# Mutating a nanobody against a metal-sensitive transcriptional regulator

The target is a metal-sensitive transcriptional regulator from a Phycisphaerales bacterium, or possibly one domain of it.

Target sequence: MQSSTDQQKRTYLDDGQARSIVNALSRIEGHVGSVKRMVDERRCADELLTQIAAIKAALNRVTVKLVEGELRLCLTQCGAEDADERFAAAMRALSSMLKRS

Starting nanobody, numbered sequentially along the chain: QVQLQESGGGLVQAGGSLRLSCAGSGRSLSNSYMAWFRQAPGKEREFVSSISTDGDFIVYRDSVKGRFTIARDNAANAVYLQMNSLKPEDTAVYYCAAVDLLEATTYWGQGTQVTVSS

Structure prediction before any mutation:
């Protein structure tokens, strides 16, 4: 019987969350491919920039999902009794992941 | 930057209910992990509840679980805290916090006073 603590420590994403992120990245990959074709066709800059903004927004959502995975782990760890300490630790992890000063 | 404005605080008798609102302006809260904190006089600010960007992960401090409900409405750029079965121990200034998950920056509101009389 595997310890539930081992499983929680090994992954900040469960299988469903990981699949959702992979699916989102697959859609972004296809969208980038479409934009490459639009450049080859010399489509209008406004149209291309609209698509690039959408791609950036989609990548930002992936970033948020990844970061929230780590925050969930920090906020739900067993044995820690102090919600305030867990939240503070989660905020330090967030800063480290995103390299904000 | 985002400005957060809490509202809905006030004086209520023990056993009563209040609904706090936190409205964001200047920036969308859709990429923000939202939280409520509270601070009683002479005490450290303490975590109350938090909610993920899409609302699918919610945390409550043990002492409020079952009595408080956090919710968010991204179209309204707002977060709410429904507080039921209030106790004198819940008396505090309640603060809304927005943790922008792309900037790694926490924005705080100015707070709203909640006073629960016995």
């Amino acid at each position: 019987m595997q310890s539930s603590t081992d499983q929680q420590k090994r992954t900040y994403l469960d299988d469903g969350q990981a699949r959702s992120i992979v699916n989102a990245l697959s859609r972004i990959e296809g969208h980038v491919g479409s934009v490459k074709r639009m450049v080859d066709e010399r489509r209008c800059a406004d149209e291309l920039l609209t698509q690039i903004a959408a791609i950036k927004a989609a990548l930002n959502r992936v970033t948020v999902k990844l970061v929230e995975g780590e925050l969930r782990l920090c906020l739900t760890q067993c044995g820690a009794e102090d919600a305030d300490e867990r939240f503070a630790a989660a905020m330090r992890a967030l800063s480290s992941m995103l390299k904000r000063s | 930057q985002v400005q957060l404005q809490e509202s809905g605080g006030g004086l209520v008798q023990a056993g009563g209910s209040l609904r706090l609102s936190c409205a964001g302006s200047g920036r969308s809260l859709s990429n923000s992990y939202m939280a409520w904190f509270r601070q009683a006089p002479g005490k450290e600010r303490e975590f109350v509840s938090s909610i993920s960007t899409d609302g699918d992960f919610i945390v409550y401090r043990d002492s409020v679980k079952g009595r408080f409900t956090i919710a968010r409405d991204n179209a309204a750029n707002a977060v709410y805290l429904q507080m039921n079965s209030l106790k004198p121990e819940d008396t505090a200034v309640y603060y809304c916090a927005a943790v922008d998950l792309l900037e790694a920056t926490t924005y705080w509101g100015q707070g709203t006073q909640v006073t629960v009389s016995s």

Every structure and outcome here is a computer prediction, and none comes from a lab measurement.

## CDR2 and CDR3 on the target's helices

Round 1 makes three mutations in the nanobody: Phe57→Trp, Leu102→Val and Thr106→Ser. Phe57 in CDR2 lies against the target's Arg72, Leu75 and Thr76. In CDR3, Leu102 covers target Asn60, Thr63 and Val64, while Thr106 grazes Met91.

The variant is predicted to bind far worse. The nanobody shifts, bringing Trp57 to target Leu13, Gln17 and Gly69, and Ser106 to Phe87 and Met91. Val102 has no stable partner, and the binder's Phe47 loses its backbone hydrogen bond to Asp84. A bigger ring and a shorter aliphatic side chain may both fit the original pose poorly.

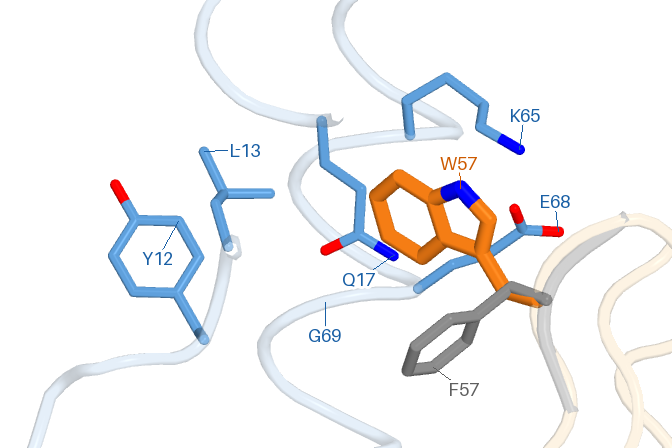
Phe57→Trp near target Leu13, Gln17 and Gly69, with the old binder laid onto the new pose (old side chain gray, new orange, target blue). Here and below, any dashes link polar atoms that lie close in one sampled model; only those that persist from model to model count as bonds in the text.

Round 2 returns to the starting sequence for Ser52→Lys, Glu103→Trp and Ala104→Tyr. Ser52 brushes target Glu68 and Arg72, Glu103 has no lasting contact, and Ala104 meets target Leu94 and Leu98. Computed binding drops steeply, and no reliable pose emerges. Tyrosine may be too large for alanine's space, though either companion could be responsible.

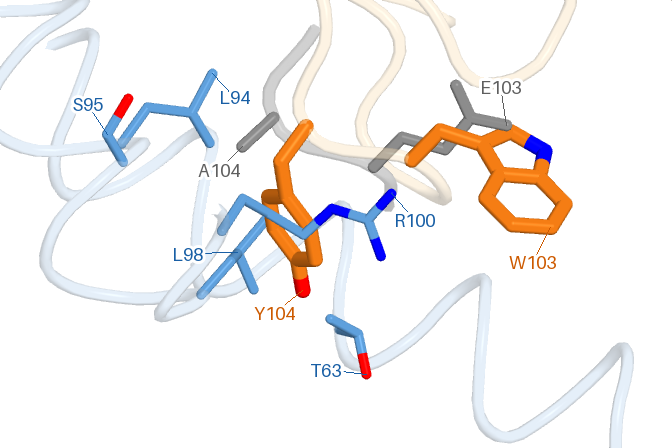
Ala104→Tyr and Glu103→Trp, overlaid on the parent pose near target Leu94 and Leu98.

Round 3 combines Thr53→Asn, Phe57→Leu and Glu103→Met. Thr53 rests on target Val64 and Glu68, hydrogen-bonding to Glu68 through both backbone and side chain. Phe57 covers the Leu75 patch, and Glu103 is free. Predicted affinity is much lower, with the binder's placement uncertain. Asparagine may not reproduce threonine's geometry, and leucine lacks a flat aromatic face.

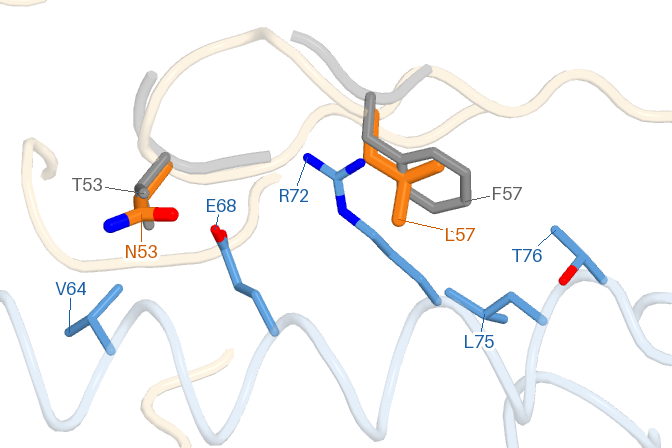
Phe57→Leu and Thr53→Asn, overlaid on the parent pose beside target Val64, Glu68, Arg72 and Leu75.

Round 4 tries Asn31→Asp, Ser52→Asp and Ala104→Gly. Asn31 in CDR1 touches target Val64, Ser52 sits near Glu68, and Ala104 meets Leu94 and Leu98. The set is predicted to destabilize the complex severely, leaving no convincing arrangement. Asp52 could repel Glu68, while glycine removes a packing methyl and loosens the loop.

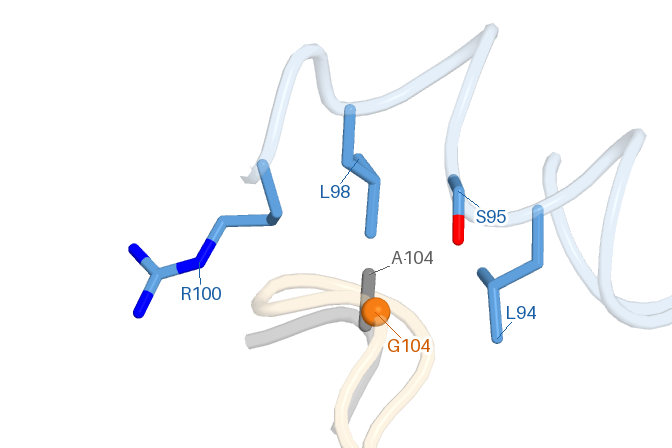
Ala104→Gly, overlaid on the parent pose near target Leu94 and Leu98.

Round 5 pairs Phe57→Glu with Leu101→Ser. Phe57 leans on target Arg72, Leu75 and Thr76, and Leu101 in CDR3 nestles among Val64, Val67, Glu68 and Leu94. The pair is predicted to be very harmful, and the docking is unresolved. Both mutations replace a hydrophobic side chain with a polar one, probably giving up buried nonpolar surface.

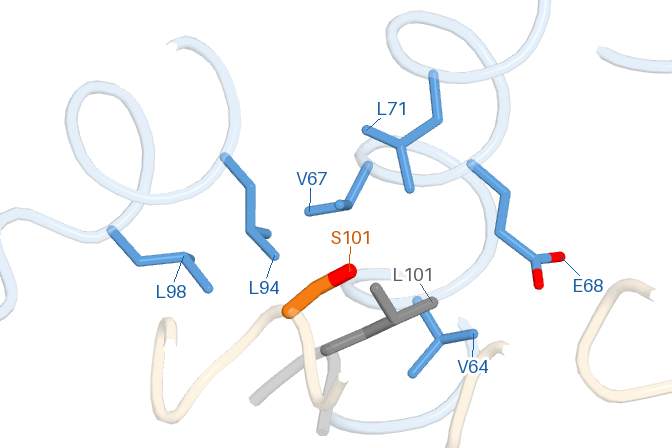
Leu101→Ser, overlaid on the parent pose among target Val64, Val67, Glu68 and Leu94.

Round 6 brings Asn31→Thr, Asp56→Arg and Phe57→Leu. Asn31 contacts target Val64, while Asp56 forms a salt bridge with Arg72, which Phe57 also touches. Computed binding goes down sharply, without a dependable pose. Reversing the charge would set arginine against arginine, plausibly compounding the loss of the neighboring ring.

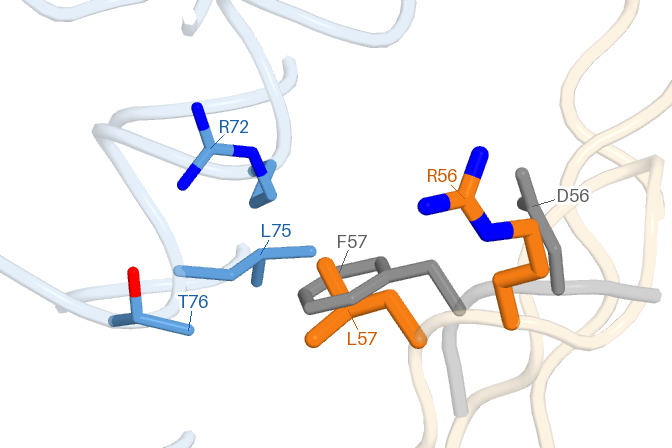
Phe57→Leu and Asp56→Arg, with target Arg72, Leu75 and Thr76.

Round 7 introduces Asn31→Ala, Thr53→Ile and Leu102→Arg. All three original residues touch target Val64, and Thr53 also hydrogen-bonds to Glu68. This design is predicted to bind much worse and cannot be placed with confidence. Isoleucine lacks threonine's hydroxyl, and arginine brings charge to a partly nonpolar patch, so either may contribute.

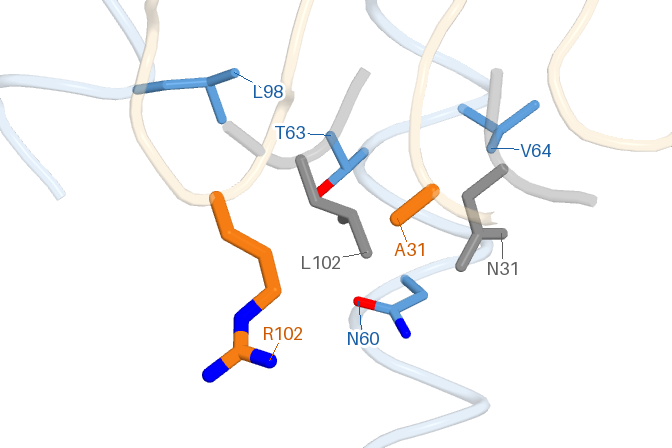
Leu102→Arg and Asn31→Ala, with target Asn60, Thr63 and Val64.

## Around the target's Leu94 and Leu75

Round 8, still on the starting sequence, makes Ile58→Lys, Glu103→Thr and Ala104→Ser. Neither Ile58 nor Glu103 holds a steady contact, and Ala104 lies against target Leu94 and Leu98.

Predicted affinity is higher, and this becomes the parent sequence. Lys58 makes no consistent contact, Thr103 just reaches Leu98, and Ser104 retains Leu94. These contacts do not explain the gain. Removing a negative charge and adding a positive one might help, but no mutation is tested alone.

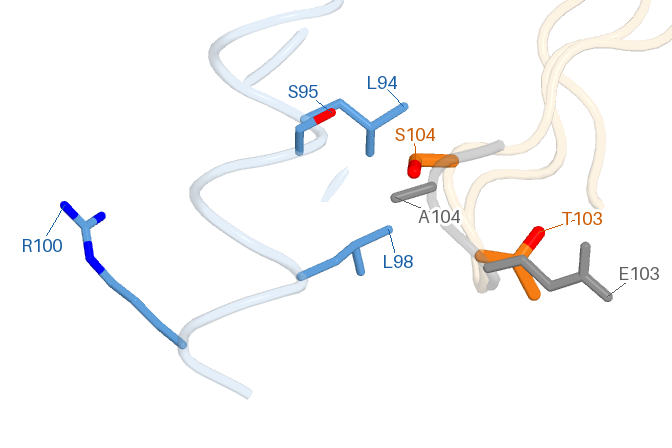
Ala104→Ser and Glu103→Thr beside target Leu94 and Leu98.

Round 9 applies Val99→Thr and Leu101→Phe to the new parent sequence. In CDR3, Val99 touches target Met91, and Leu101 occupies the site between Val64, Val67, Glu68 and Leu94. Computed binding falls a long way, and no clear pose remains. Threonine puts a hydroxyl into a nonpolar contact, and phenylalanine may suit leucine's site less well.

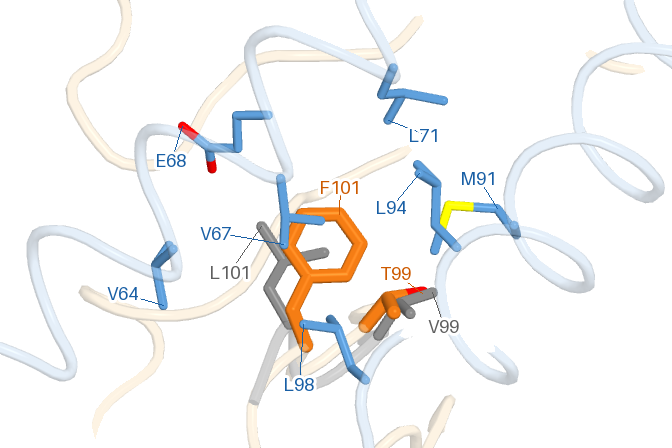
Leu101→Phe and Val99→Thr, with target Val64, Val67, Met91 and Leu94.

Round 10 tests Tyr33→Phe, Phe57→Tyr and Leu102→His. Tyr33 in CDR1 now contacts target Leu71, Leu75 and Phe87. Phe57 still covers the Leu75 patch, and Leu102 sits over Asn60, Thr63 and Val64. The trio is predicted to be strongly harmful, with no trustworthy complex. The aromatic swaps only remove or add a hydroxyl, and histidine is more polar than leucine, but the cause stays unclear.

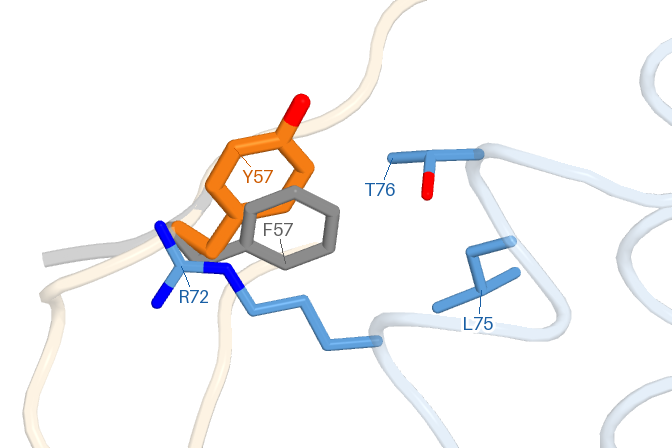
Phe57→Tyr, overlaid on the parent pose by target Arg72, Leu75 and Thr76.

Round 11 stays within CDR3 for Val99→Leu, Leu101→Met and Ser104→Asp. Val99 meets target Met91, while Leu101 and Ser104 both reach Leu94. The variant is predicted to bind far worse, and its position is undetermined. The first two swaps remain hydrophobic, so shape may matter here, or the cost may come from placing aspartate against a leucine.

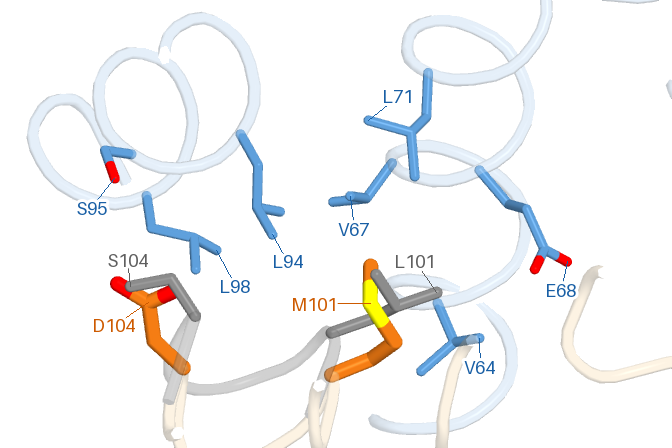
Leu101→Met and Ser104→Asp, overlaid on the parent pose near target Val67, Leu94 and Leu98.

Round 12 couples Tyr33→Leu with Ser52→Phe. Tyr33 spans target Leu71, Leu75 and Phe87, and the small Ser52 touches Glu68.

The pair is predicted to stabilize the complex and is carried forward as the parent sequence. Leu33 keeps Phe87, while Phe52 spreads across Glu68, Leu71, Arg72 and Leu75. The binder's Ser30 backbone and Asn31 gain hydrogen bonds to the target's Arg61, and its Asp54 no longer sits close to the like-charged Glu68. The new ring appears to take over the leucines that Tyr33 covered, so shrinking one residue may make room for enlarging the other. Neither mutation can be credited separately.

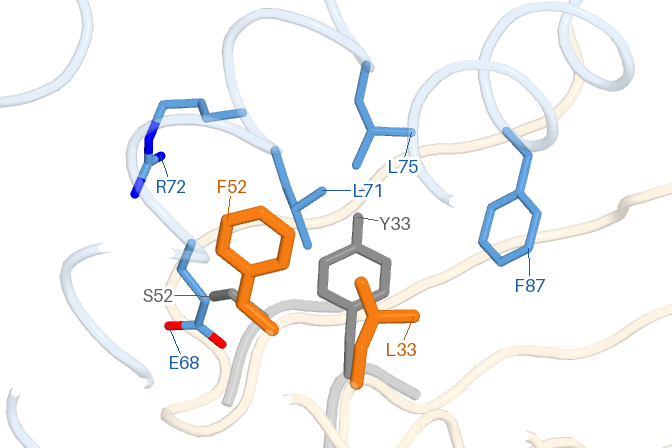
Ser52→Phe and Tyr33→Leu, with target Glu68, Leu71, Arg72, Leu75 and Phe87.

## Along the helix from Arg61 to Thr76

Round 13 makes Phe57→Gln and Leu101→Trp. Phe57 continues to contact target Arg72, Leu75 and Thr76, and Leu101 remains between Val64, Val67, Glu68 and Leu94. Predicted affinity is far lower, and no credible pose is found. Glutamine likely covers Leu75 poorly, and tryptophan may be the wrong shape for leucine's site.

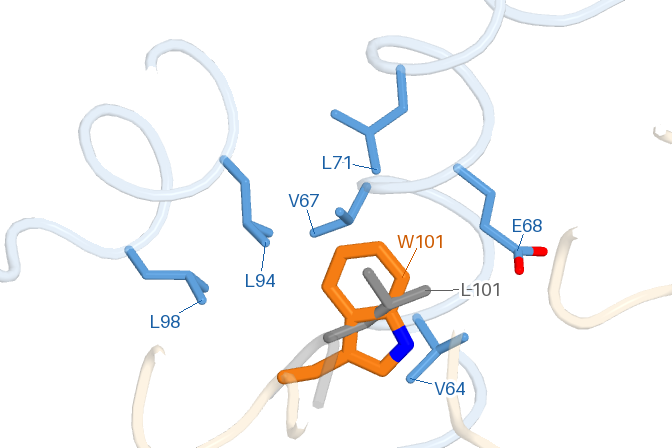
Leu101→Trp, overlaid on the parent pose among target Val64, Val67, Leu71 and Leu94.

Round 14 combines Asp54→Glu, Phe57→Asn and Leu101→Phe. Asp54 now forms salt bridges with the target's Arg61 and Lys65, while Phe57 and Leu101 hold their usual patches. Computed binding goes down heavily, leaving the geometry in doubt. Glutamate preserves the charge with a longer reach, so the changes to the two hydrophobic residues seem the likelier cause.

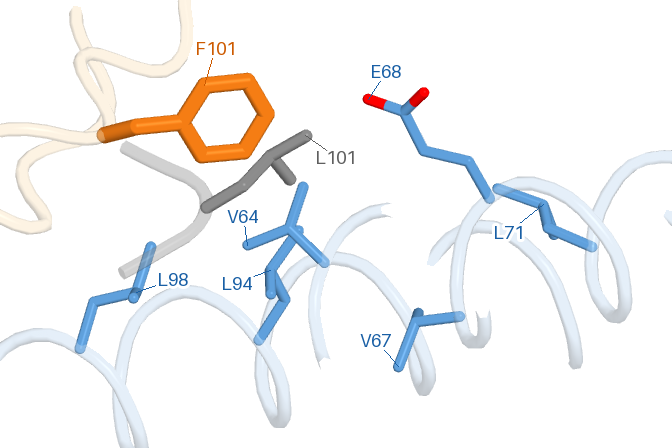
Leu101→Phe, with target Val64, Val67, Glu68 and Leu94.

Round 15 tries Ala35→Met, Ser50→Leu and Thr53→Gln. Ala35 rests on target Phe87, Ser50 skims the same ring, and Thr53 hydrogen-bonds to Glu68. Together they are predicted to destabilize the complex greatly, and the binder finds no settled position. Two larger side chains may crowd Phe87, and glutamine may overshoot threonine's short hydrogen bond.

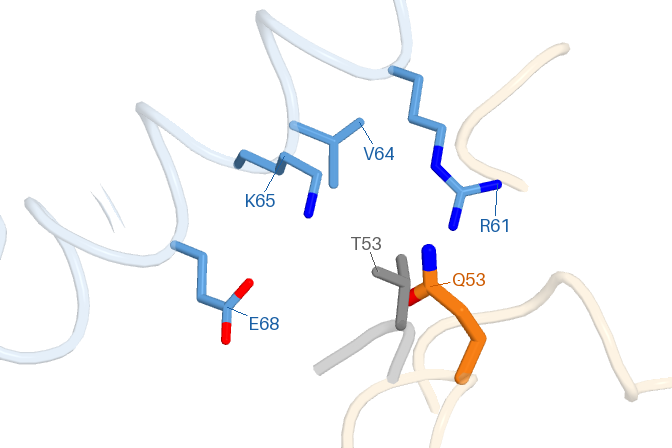
Thr53→Gln, with target Arg61, Val64, Lys65 and Glu68.

Round 16 makes Phe52→Ser, Asp54→Ser and Thr103→Glu. Phe52 covers target Glu68, Leu71, Arg72 and Leu75, Asp54 pairs with Arg61 and Lys65, and Thr103 lightly touches Leu98. The result is predicted to bind much worse, with no reliable docking. Ser52 and Glu103 both belonged to the starting design, but that had Tyr33. With Leu33, removing the ring probably leaves the target's leucines less covered, just as Ser54 gives up the salt bridges.

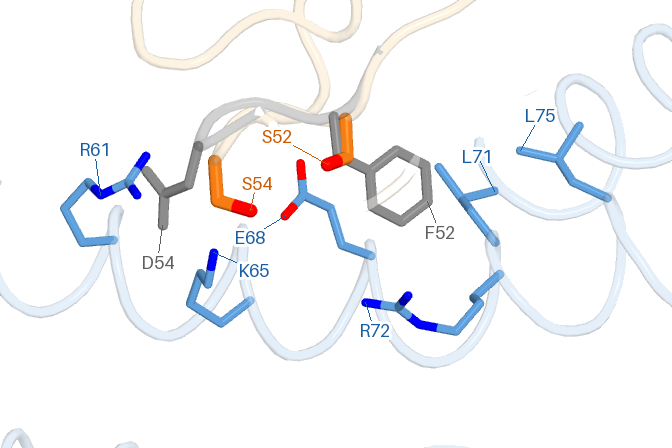
Phe52→Ser and Asp54→Ser, overlaid on the parent pose near target Arg61, Lys65, Leu71 and Leu75.

Round 17 pairs Asn31→Trp with Phe52→Lys. Asn31 hydrogen-bonds to the target's Arg61 and touches Val64, and Phe52 lies across the stretch from Glu68 to Leu75. Predicted affinity is markedly lower, and the pose is again uncertain. Lysine could in principle pair with Glu68, but it would also approach Arg72 and replace nonpolar packing. Tryptophan cannot mimic asparagine's small amide.

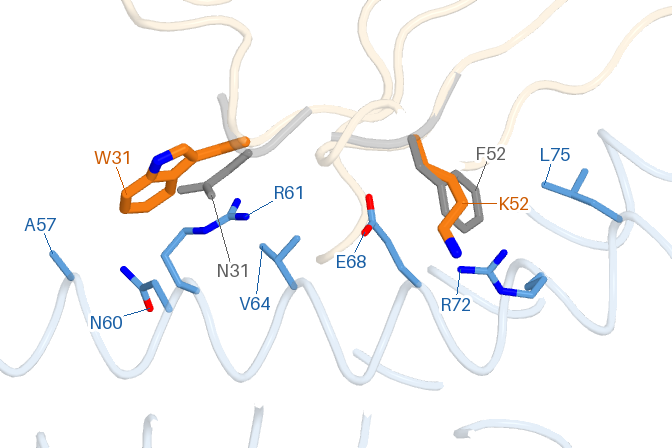
Phe52→Lys and Asn31→Trp, overlaid on the parent pose near target Arg61, Val64, Glu68 and Arg72.

Round 18 introduces Asp56→Ser, Leu101→Phe and Leu102→Phe. In this parent sequence, Asp56 sits near the like-charged target Glu68. Leu101 contacts Val64, Val67, Glu68 and Leu94, and Leu102 contacts Asn60, Thr63 and Val64.

Computed binding goes down substantially. Both rings keep the leucines' partners, Phe101 adds Leu71, and Ser56 has no stable contact. However, the binder's Ser30 and Asn31 lose their hydrogen bonds to target Arg61, and Asp54 moves near Glu68 again. The bulkier rings may nudge the other loops out of place, outweighing the added packing.

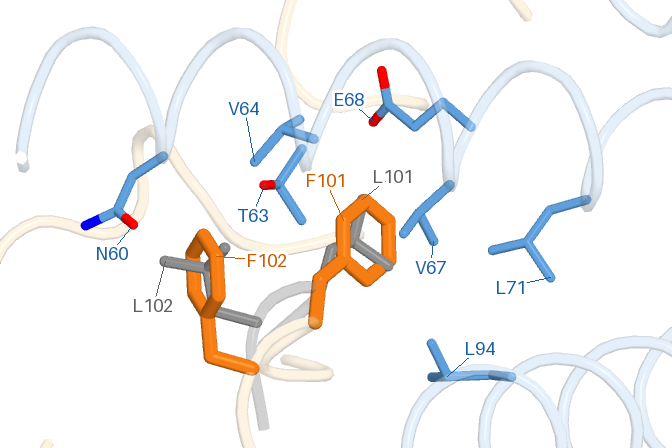
Leu101→Phe and Leu102→Phe, with target Asn60, Thr63, Val64, Val67, Leu71 and Leu94.

## The complex as a whole

The best design is the one from round 12, carrying Tyr33→Leu, Ser52→Phe, Ile58→Lys, Glu103→Thr and Ala104→Ser. It is predicted to bind far better than the starting nanobody, with a confidently modelled interface.

Final sequence: QVQLQESGGGLVQAGGSLRLSCAGSGRSLSNSLMAWFRQAPGKEREFVSSIFTDGDFKVYRDSVKGRFTIARDNAANAVYLQMNSLKPEDTAVYYCAAVDLLTSTTYWGQGTQVTVSS

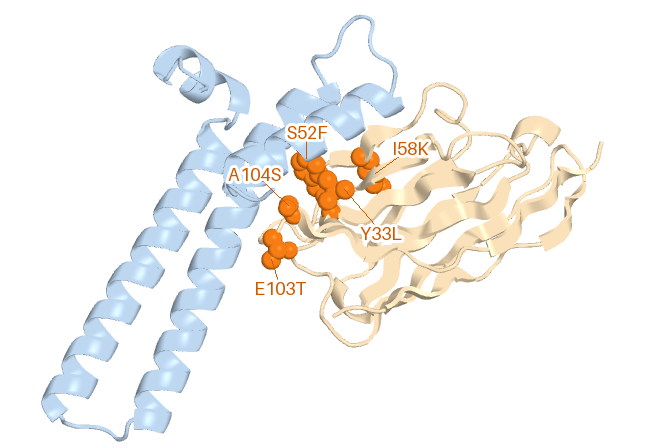
The whole final complex, with the target pale blue, the binder pale orange and side chains that differ from the start as orange spheres.

The predictions favor a binder that covers the nonpolar face of the target's helices with closely fitted side chains. On the nanobody, that means Phe52 and Phe57 around target Leu75 and Arg72, Leu101 and Leu102 around Val64, and Val99 on Met91. Target Phe87 is surrounded by the binder's Leu33, Ala35 and framework residues Phe37 and Phe47. Position 104 appears to need something small against Leu94, such as serine or alanine.

The favored polar contacts involve short side chains: the binder's Thr53 with target Glu68, Asn31 with Arg61, and Asp54 with Arg61 and Lys65. On the framework side, the binder's own Arg61 pairs with target Asp84.

The predictions argue against charge at position 52, extra bulk around Phe87, and replacing Thr53, Phe57, Leu101 or Leu102, even with similar residues. Because mutations always come in groups, these warnings reflect patterns across variants, and the cost of any single substitution remains uncertain.